# Mutating a nanobody against a bacterial helix-turn-helix protein

## The starting design

The target is a bacterial helix-turn-helix domain-containing protein, and the binder is a 120-residue nanobody. All structures and binding effects here are computed predictions, not experimental measurements.

Target sequence: MSVSENIEKWTNLKDVQEYLGVGRETLLQWISKRDMPAYKVGRRWMFKLSEVDEWIRSGGAADDTEKKGE

Starting nanobody: QVQLVESGGGLVQAGGSLRLSCAASGSISSIIAMGWYRQAPGKQREVVATSLSRGGTIYADSVKGRFTISRDNDKNTVDLQMNNLKPEDTADYYCRALVTDSSGTKNIYWGQGTQVTVSS

In silico complex, binder last:
């Protein structure tokens, strides 16, 4: 099914696991402890892959070396 | 187009070691994630290890302490050093890369796989 490039599809937790190649517990820890961008829709976590990519490119998954901009 | 080529699989005795290598070539602007998956007969493909572009190495629990993933950014390669191999590590091992091309488009690429057999 074709979707317009201007509309970003929602991505569920399992698809983010497959996208990044990481496990469920890793994603849950990133959401809770490292501010990985995610949206709770009912009982499920949903994601926008563009936001996930930005979070990764900013170093969100690495050991924290830039917590303070103060 | 991006191509991934694996090497290093084979037959090894339990307790032994193997090193897998994967080289990515083609139209690559950056590699967001690069890593290794495996699929044993009758099982689903599972992630073994992942290296992310700005840090972060993630391992399956069953291989922590025994396997080490490493990247060579100059060659666009990722290696998996597998130590203390066990019969349950027997599987087809696949290289996988999440690549941003020169137009900014993101695609997932898979290698053809390399067989690892660990005899008891």
């Amino acid at each position: 099914m074709s979707v317009s490039e201007n509309i970003e599809k929602w991505t569920n937790l399992k698809d983010v696991q497959e996208y990044l190649g990481v496990g469920r517990e890793t994603l849950l820890q990133w959401i809770s402890k490292r501010d990985m961008p995610a949206y709770k829709v009912g009982r499920r976590w949903m994601f926008k892959l563009s936001e996930v990519d930005e979070w990764i490119r900013s170093g969100g998954a690495a050991d924290d070396t830039e917590k303070k901009g103060e | 187009q991006v191509q991934l080529v694996e090497s290093g699989g084979g037959l090894v005795q339990a307790g032994g070691s193997l090193r897998l290598s994967c080289a990515a070539s083609g139209s690559i602007s950056s590699i967001i994630a690069m890593g290794w998956y495996r699929q044993a007969p009758g099982k689903q493909r599972e992630v073994v290890a992942t290296s992310l572009s700005r840090g972060g190495t993630i391992y399956a629990d069953s291989v922590k302490g025994r396997f080490t993933i490493s990247r060579d950014n100059d060659k666009n390669t990722v290696d998996l050093q597998m130590n203390n191999l066990k019969p349950e590590d027997t599987a087809d091992y696949y290289c996988r890369a999440l690549v941003t091309d020169s137009s900014g488009t993101k695609n997932i690429y898979w290698g053809q796989g390399t067989q690892v057999t660990v005899s008891s």

Numbering is sequential along each chain rather than by an antibody scheme. Residues belong to the binder unless marked as the target's.

In CDR2, Thr50 hydrogen-bonds to the backbone of target Gly21, a loop residue that also meets framework Val47. Leu52 and Ile58 rest on target Trp30, Ile58 also reaches target Val22, and Arg54 lies against target Arg57. CDR1 places Ile32 on target Ile56.

In CDR3, Arg96 hydrogen-bonds to the backbone of target Glu18 and Tyr19, while Leu98 leans on that tyrosine. Lys106 forms a salt bridge with target Asp53 but sits near the positive target Arg57.

Each mutant is built on and compared with the reference, the best design so far.

## T100D

In the calculations, T100D appears to boost binding. Thr100 in CDR3 has no stable target contact, whereas Asp100 grazes target Arg57. Attraction between opposite charges may help, though so light a contact is an incomplete explanation. This mutant becomes the reference.

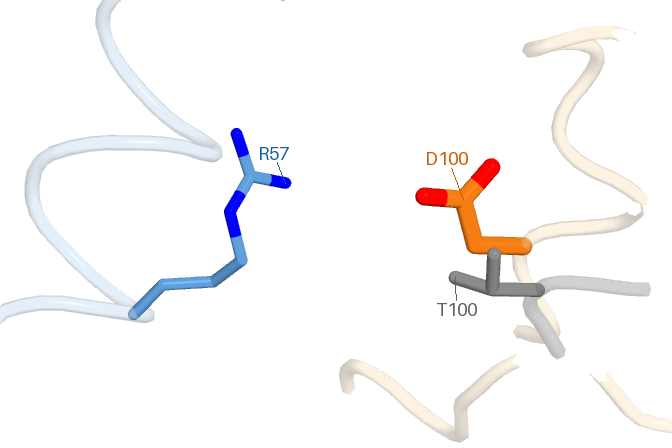
T100D near target Arg57, with the old side chain in gray, the new one in orange and target residues in blue. Dashes in these pictures mark polar contacts in a single prediction; the description keeps to bonds found in a majority of the models.

## G56N

With G56N included, the binder is expected to underperform the reference. Gly56 in CDR2 hydrogen-bonds through its backbone to target Glu66. Asn56 instead bonds to the backbone of target Ala61 and rests on target Ala61 and Ala62, while Arg54 picks up target Gly59. The new contacts apparently do not repay the lost bond or glycine's flexibility, and Gly56 stays.

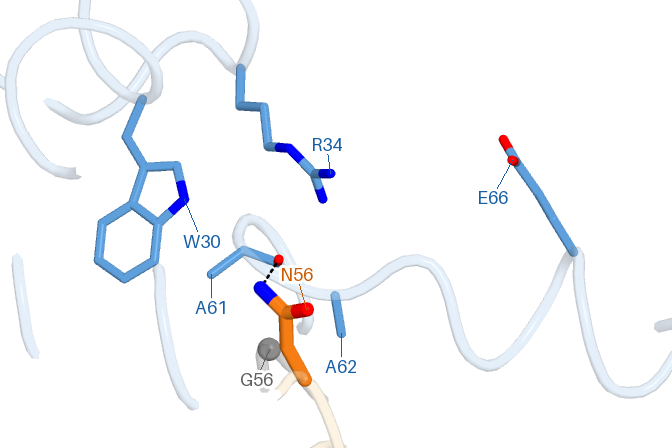
G56N with target Trp30, Ala61, Ala62 and Glu66.

## R54G

Relative to the reference, R54G is predicted to favor complex formation. Arg54 presses against target Arg57, whereas Gly54 lightly brushes target Ile56, Arg57, Gly59 and Ala62. Removing a bulky, positive side chain from beside another arginine plausibly lets CDR2 settle at the end of this target helix. R54G joins T100D in the reference.

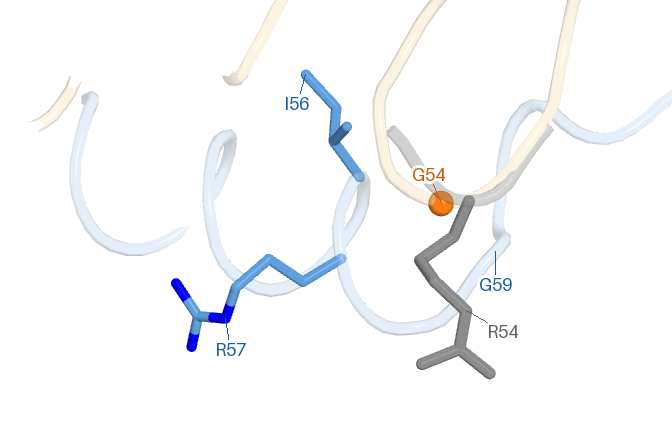
R54G with target Ile56, Arg57 and Gly59.

## G55L

With G55L in place, the modelled binder falls far below the reference. Gly55 skims target Ala61 and Ala62, but the leucine mutant cannot be placed reliably on the target. This part of CDR2 may lack room for a large side chain, and the mutation is dropped.

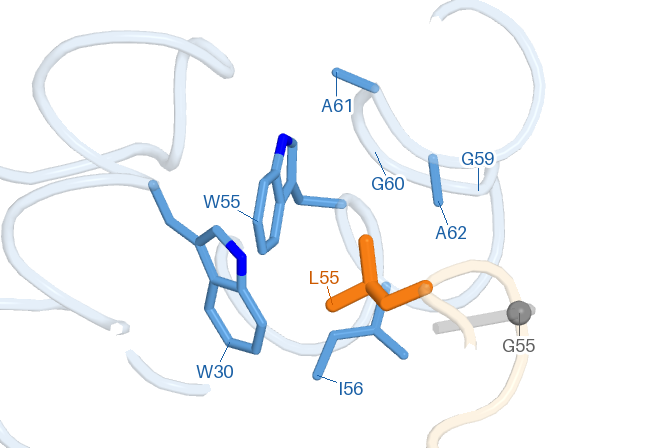
G55L with target residues including Trp30, Ala61 and Ala62.

## G54I

Swap in G54I and predicted binding ends up much weaker. Gly54 sits lightly against the target around Ile56 and Arg57, while isoleucine leaves no trustworthy arrangement to inspect. Isoleucine also lacks arginine's charge, so glycine's advantage probably involves size or backbone freedom. Gly54 is kept.

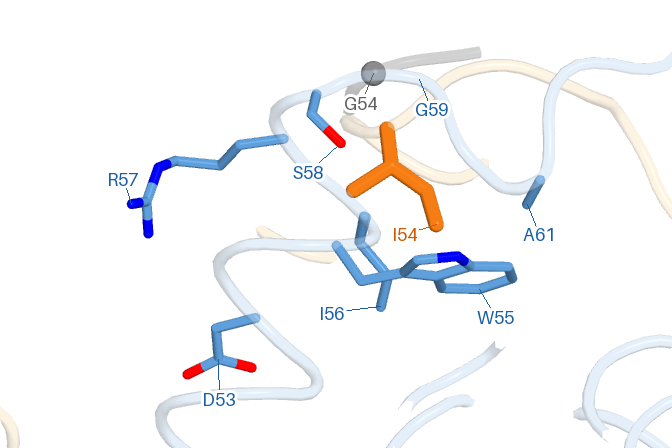
G54I laid onto the earlier design's pose, near target Ile56, Arg57 and Gly59.

## G55D

G55D pushes computed binding downward. Of glycine's faint contacts with target Ala61 and Ala62, aspartate keeps only the latter, while Leu52 gains contact with target Leu20. The penalty is milder than with leucine, perhaps because a short polar side chain is easier to accommodate, but Gly55 remains.

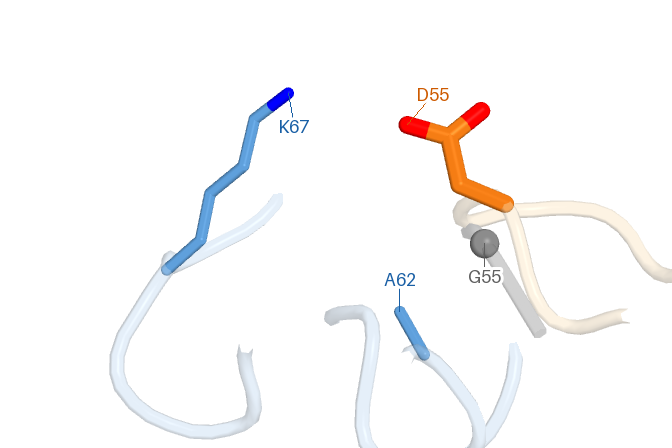
G55D with target Ala62 and Lys67.

## T50W

In the model, T50W appears to compromise binding severely. Thr50 hydrogen-bonds to the backbone of target Gly21, and with tryptophan no convincing complex emerges. The indole removes the small hydroxyl group and probably crowds the target loop. The reference keeps Thr50.

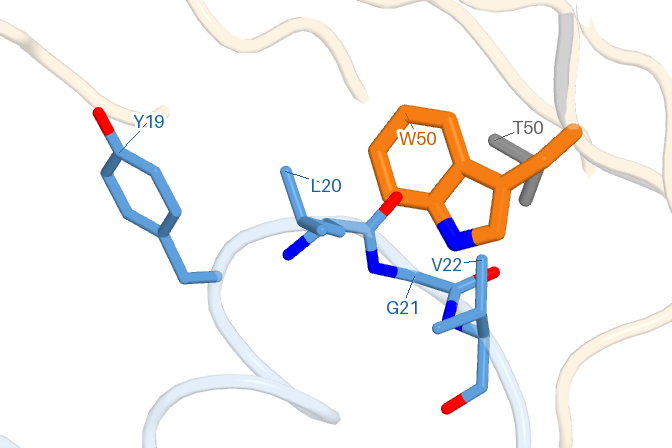
T50W laid onto the earlier design's pose, with target Tyr19, Leu20, Gly21 and Val22.

## G56V

As long as it carries G56V, the binder is predicted to trail the reference by a wide margin. Gly56 now only grazes target Ala61 and Ala62, and valine meets both more fully, so the contacts alone do not explain the loss. A beta-branched side chain may restrict a backbone shape that glycine permits. Valine is rejected.

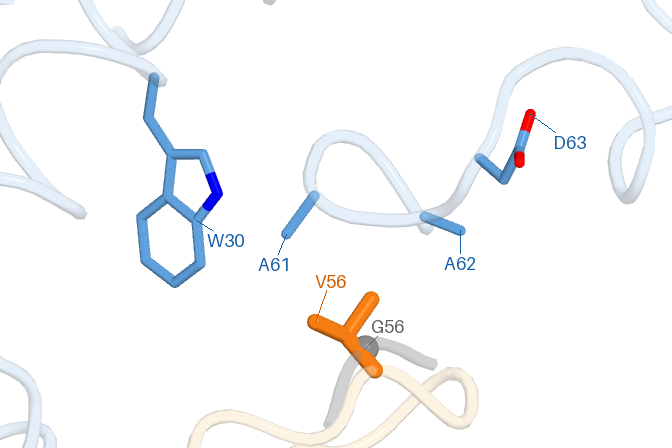
G56V with target Trp30, Ala61, Ala62 and Asp63.

## G55P

Relative to the reference, G55P seems to strongly disfavor the modelled complex. Glycine's light touch on target Ala61 and Ala62 gives way to an uncertain placement of the binder. Proline's ring constrains the backbone and may distort CDR2, and it is not retained.

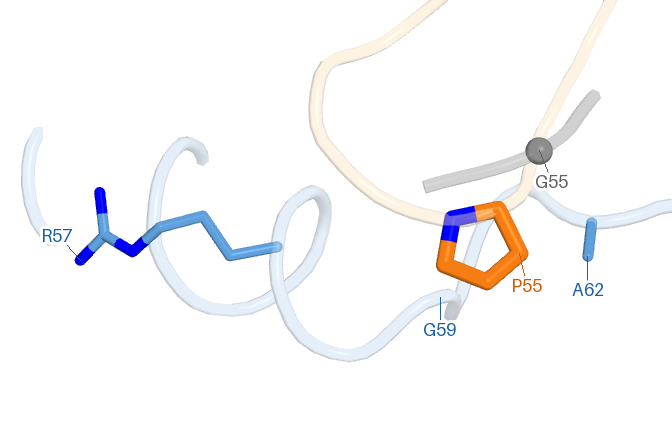
G55P with target Arg57, Gly59 and Ala62.

## G55T

With G55T in place, the binder is computed to underperform the reference badly. Its faint contacts move from target Ala61 and Ala62 to target Ala62 and Asp63, too small a change to explain the drop. Since leucine, aspartate and proline also lose, the likely requirement is glycine's compactness or flexibility. Gly55 stays.

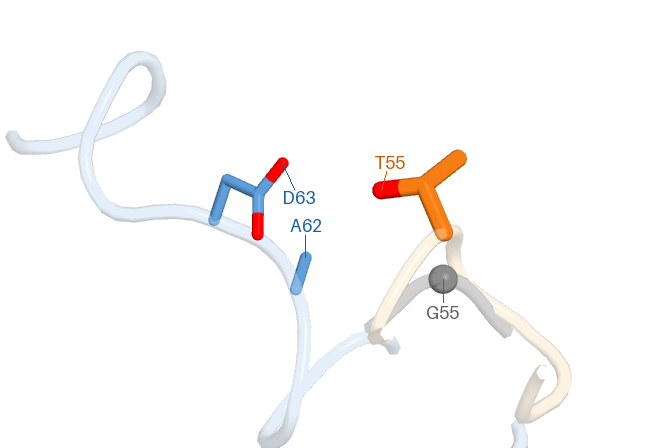
G55T with target Ala62 and Asp63.

## R96N

Swap in R96N and the result is a much weaker predicted binder. Arg96 reaches the backbone of target Glu18 and Tyr19 near the end of a helix, where exposed carbonyls typically suit a positive hydrogen-bond donor. The shorter asparagine makes no lasting contact. Ser30 and Ile32 now engage target Arg57, and Gly56 bonds to target Glu66, apparently without compensating. Arg96 is kept.

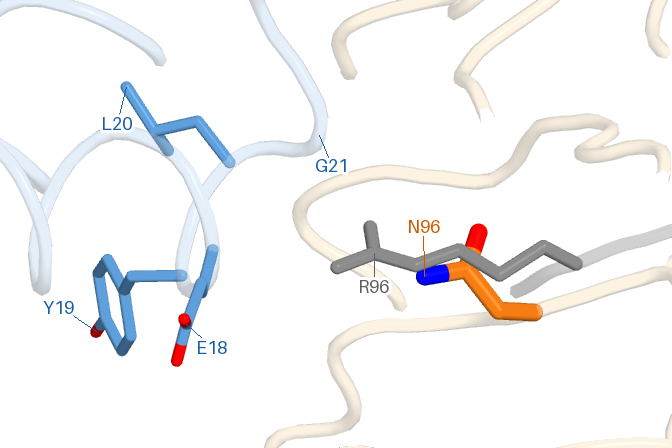
R96N with target Glu18, Tyr19, Leu20 and Gly21.

## A33E

A33E pushes predicted binding sharply downward. Ala33 in CDR1 just reaches target Leu20, whereas the glutamate mutant has no dependable docking geometry. A longer, charged side chain is probably costly beside this nonpolar residue. Ala33 remains.

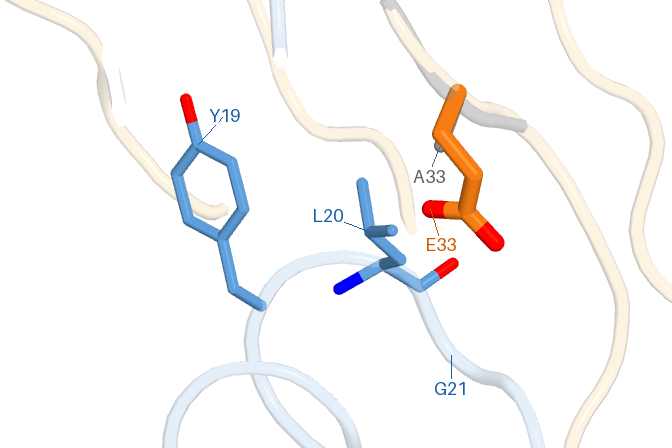
A33E laid onto the earlier design's pose, with target Tyr19, Leu20 and Gly21.

## R96H

By computation, R96H appears to compromise binding greatly. Histidine keeps the hydrogen bond to the backbone of target Glu18 but loses the one to target Tyr19. His96 and Ala33 settle on target Leu20, and Ser30 and Ile32 again engage target Arg57. As with asparagine, added contacts seem no substitute for the reach and charge of arginine, which stays.

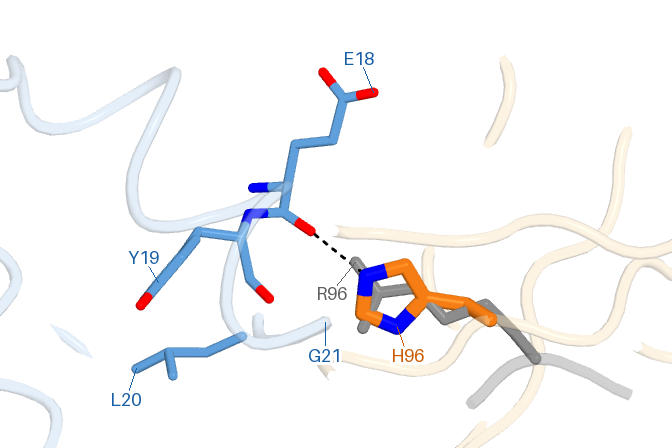
R96H with target Glu18, Tyr19, Leu20 and Gly21.

## I32V

With I32V included, the binder is expected to fall short of the reference. Ile32 lightly touches target Tyr19, Asp53 and Ile56, and valine, one carbon smaller, no longer reaches the tyrosine. Even loose space-filling may therefore matter here. Ile32 is retained.

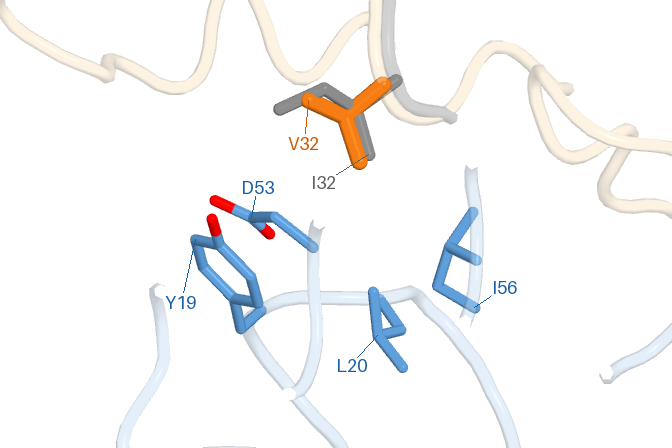
I32V with target Tyr19, Leu20, Asp53 and Ile56.

## K106W

Relative to the reference, K106W is predicted to favor complex formation. Lys106 contacts target Tyr19 and forms a salt bridge with target Asp53. Tryptophan gives up the charge pair but still touches both residues and extends to target Leu20, Leu49 and Val52. Covering this largely hydrophobic patch with a broad ring plausibly outweighs the salt bridge.

The binder also shifts: Asp100 meets target Asp53, Ile108 meets target Tyr19, and Thr50 loses its hydrogen bond to target Gly21. The reference becomes T100D+R54G+K106W.

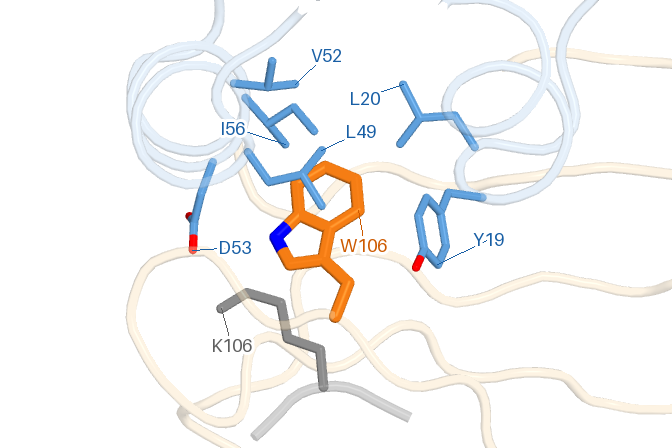
K106W with target Tyr19, Leu20, Leu49, Val52 and Asp53.

## I32F

With I32F in place, the modelled binder does far worse than the reference. Ile32 now skims target Asp53, Ile56 and Arg57, whereas phenylalanine lies on target Tyr19 and the binder moves. Thr50 and Leu52 gain contacts around target Tyr19 and Leu20, but Gly54 loses a backbone hydrogen bond to target Ile56, and Ile58 leaves target Val22 and Trp30. Valine seems too small here and phenylalanine too large, so isoleucine stays.

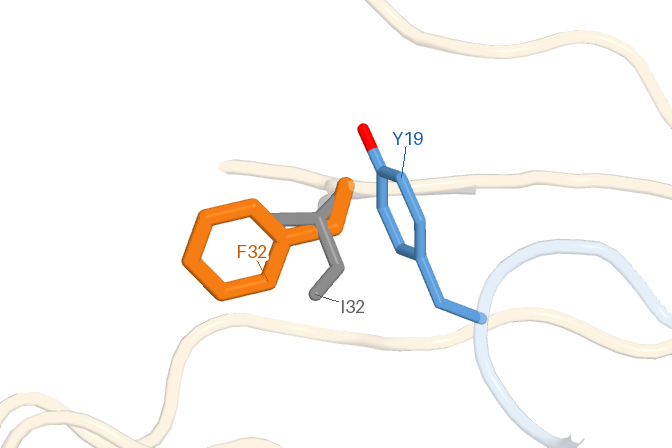
I32F near target Tyr19, with the old binder laid onto the new pose.

## G56R

Swap in G56R and binding is expected to end up far weaker. Gly56 lies lightly against target Ala61, Ala62 and Glu66, while the arginine mutant finds no well-defined position. Together with asparagine and valine, this suggests that the loop tolerates a side chain poorly here. The reference is unchanged.

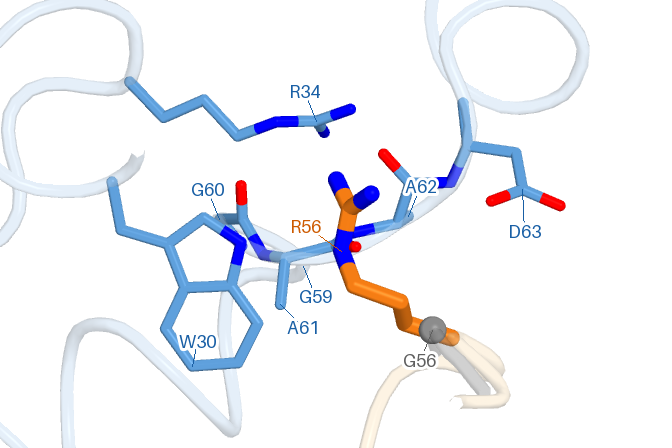
G56R laid onto the earlier design's pose, near target Trp30, Arg34, Ala61 and Ala62.

## D100K

D100K leaves predicted binding about where it was. Asp100 now rests against the like-charged target Asp53. Lysine turns this contact into a salt bridge but approaches the positive target Arg57, while Leu52 gains contact with target Ile56. Either charge has an unfavorable neighbor, which may explain the tie. Asp100 is kept.

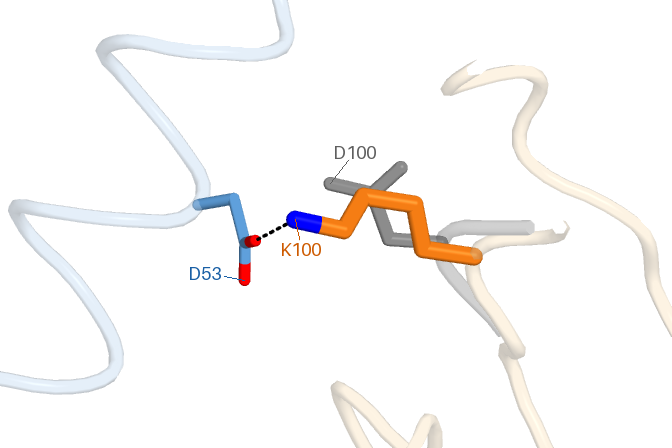
D100K with target Asp53.

## G54Q

In the calculations, G54Q appears to compromise binding heavily. Gly54 makes a backbone-to-backbone hydrogen bond with target Ile56, and glutamine yields no credible complex. Polar glutamine fares as poorly as nonpolar isoleucine, suggesting that this close approach depends on having no side chain. The mutation is discarded.

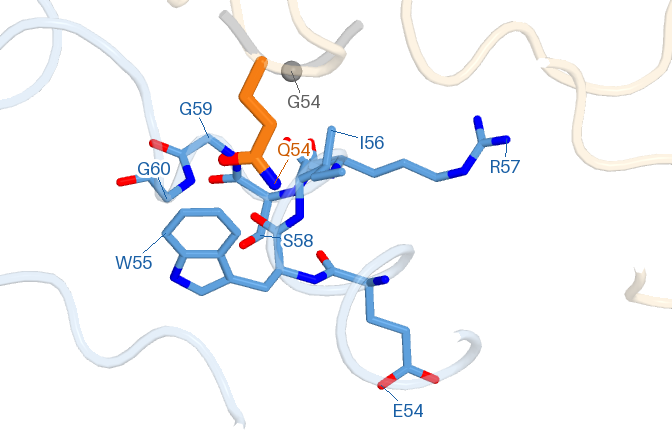
G54Q laid onto the earlier design's pose, near target Ile56, Arg57 and Gly59.

## The resulting design

The best design overall is T100D+R54G+K106W. It is predicted to bind far better than the starting nanobody, and its interface is modelled with confidence.

Final sequence: QVQLVESGGGLVQAGGSLRLSCAASGSISSIIAMGWYRQAPGKQREVVATSLSGGGTIYADSVKGRFTISRDNDKNTVDLQMNNLKPEDTADYYCRALVDDSSGTWNIYWGQGTQVTVSS

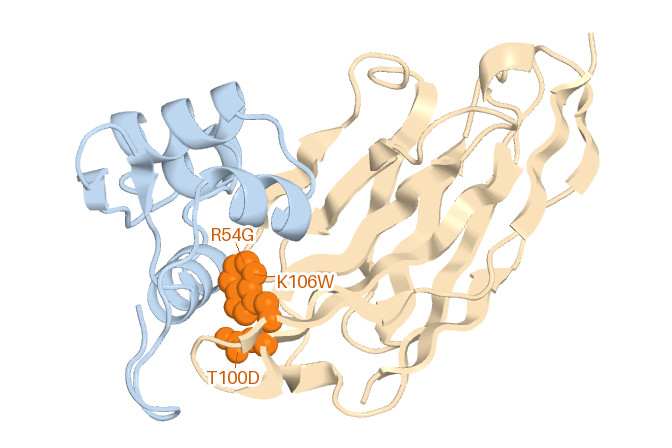
The whole final complex, with the target in pale blue, the binder in pale orange and side chains that differ from the start as orange spheres.

## What this target wants from a binder

The predictions favor a CDR3 that combines hydrophobic coverage with backbone recognition. Tryptophan at 106 covers the patch formed by target Tyr19, Leu20, Leu49 and Val52, with Leu98 and Ile108 also resting on the tyrosine. Arginine at 96 bonds to the backbone of target Glu18 and Tyr19, and the shorter asparagine and histidine are poor replacements. At 100, aspartate improves on threonine in the starting design, but lysine does about as well as aspartate once the other mutations are present.

In CDR2, the predictions favor glycine at 54, 55 and 56 over every alternative tried, probably because it lets the loop approach the target closely. Nonpolar Leu52 and Ile58 cover target Trp30, and framework Val47 meets target Gly21, although no mutant tests these positions. In CDR1, the medium-sized isoleucine is preferred at 32.

The changes to avoid, on these predictions, are side chains in the glycine stretch, large aromatics at 32 or 50, and glutamate in place of the small Ala33. Added bulk pays off at 106, where a hydrophobic surface is available to receive it.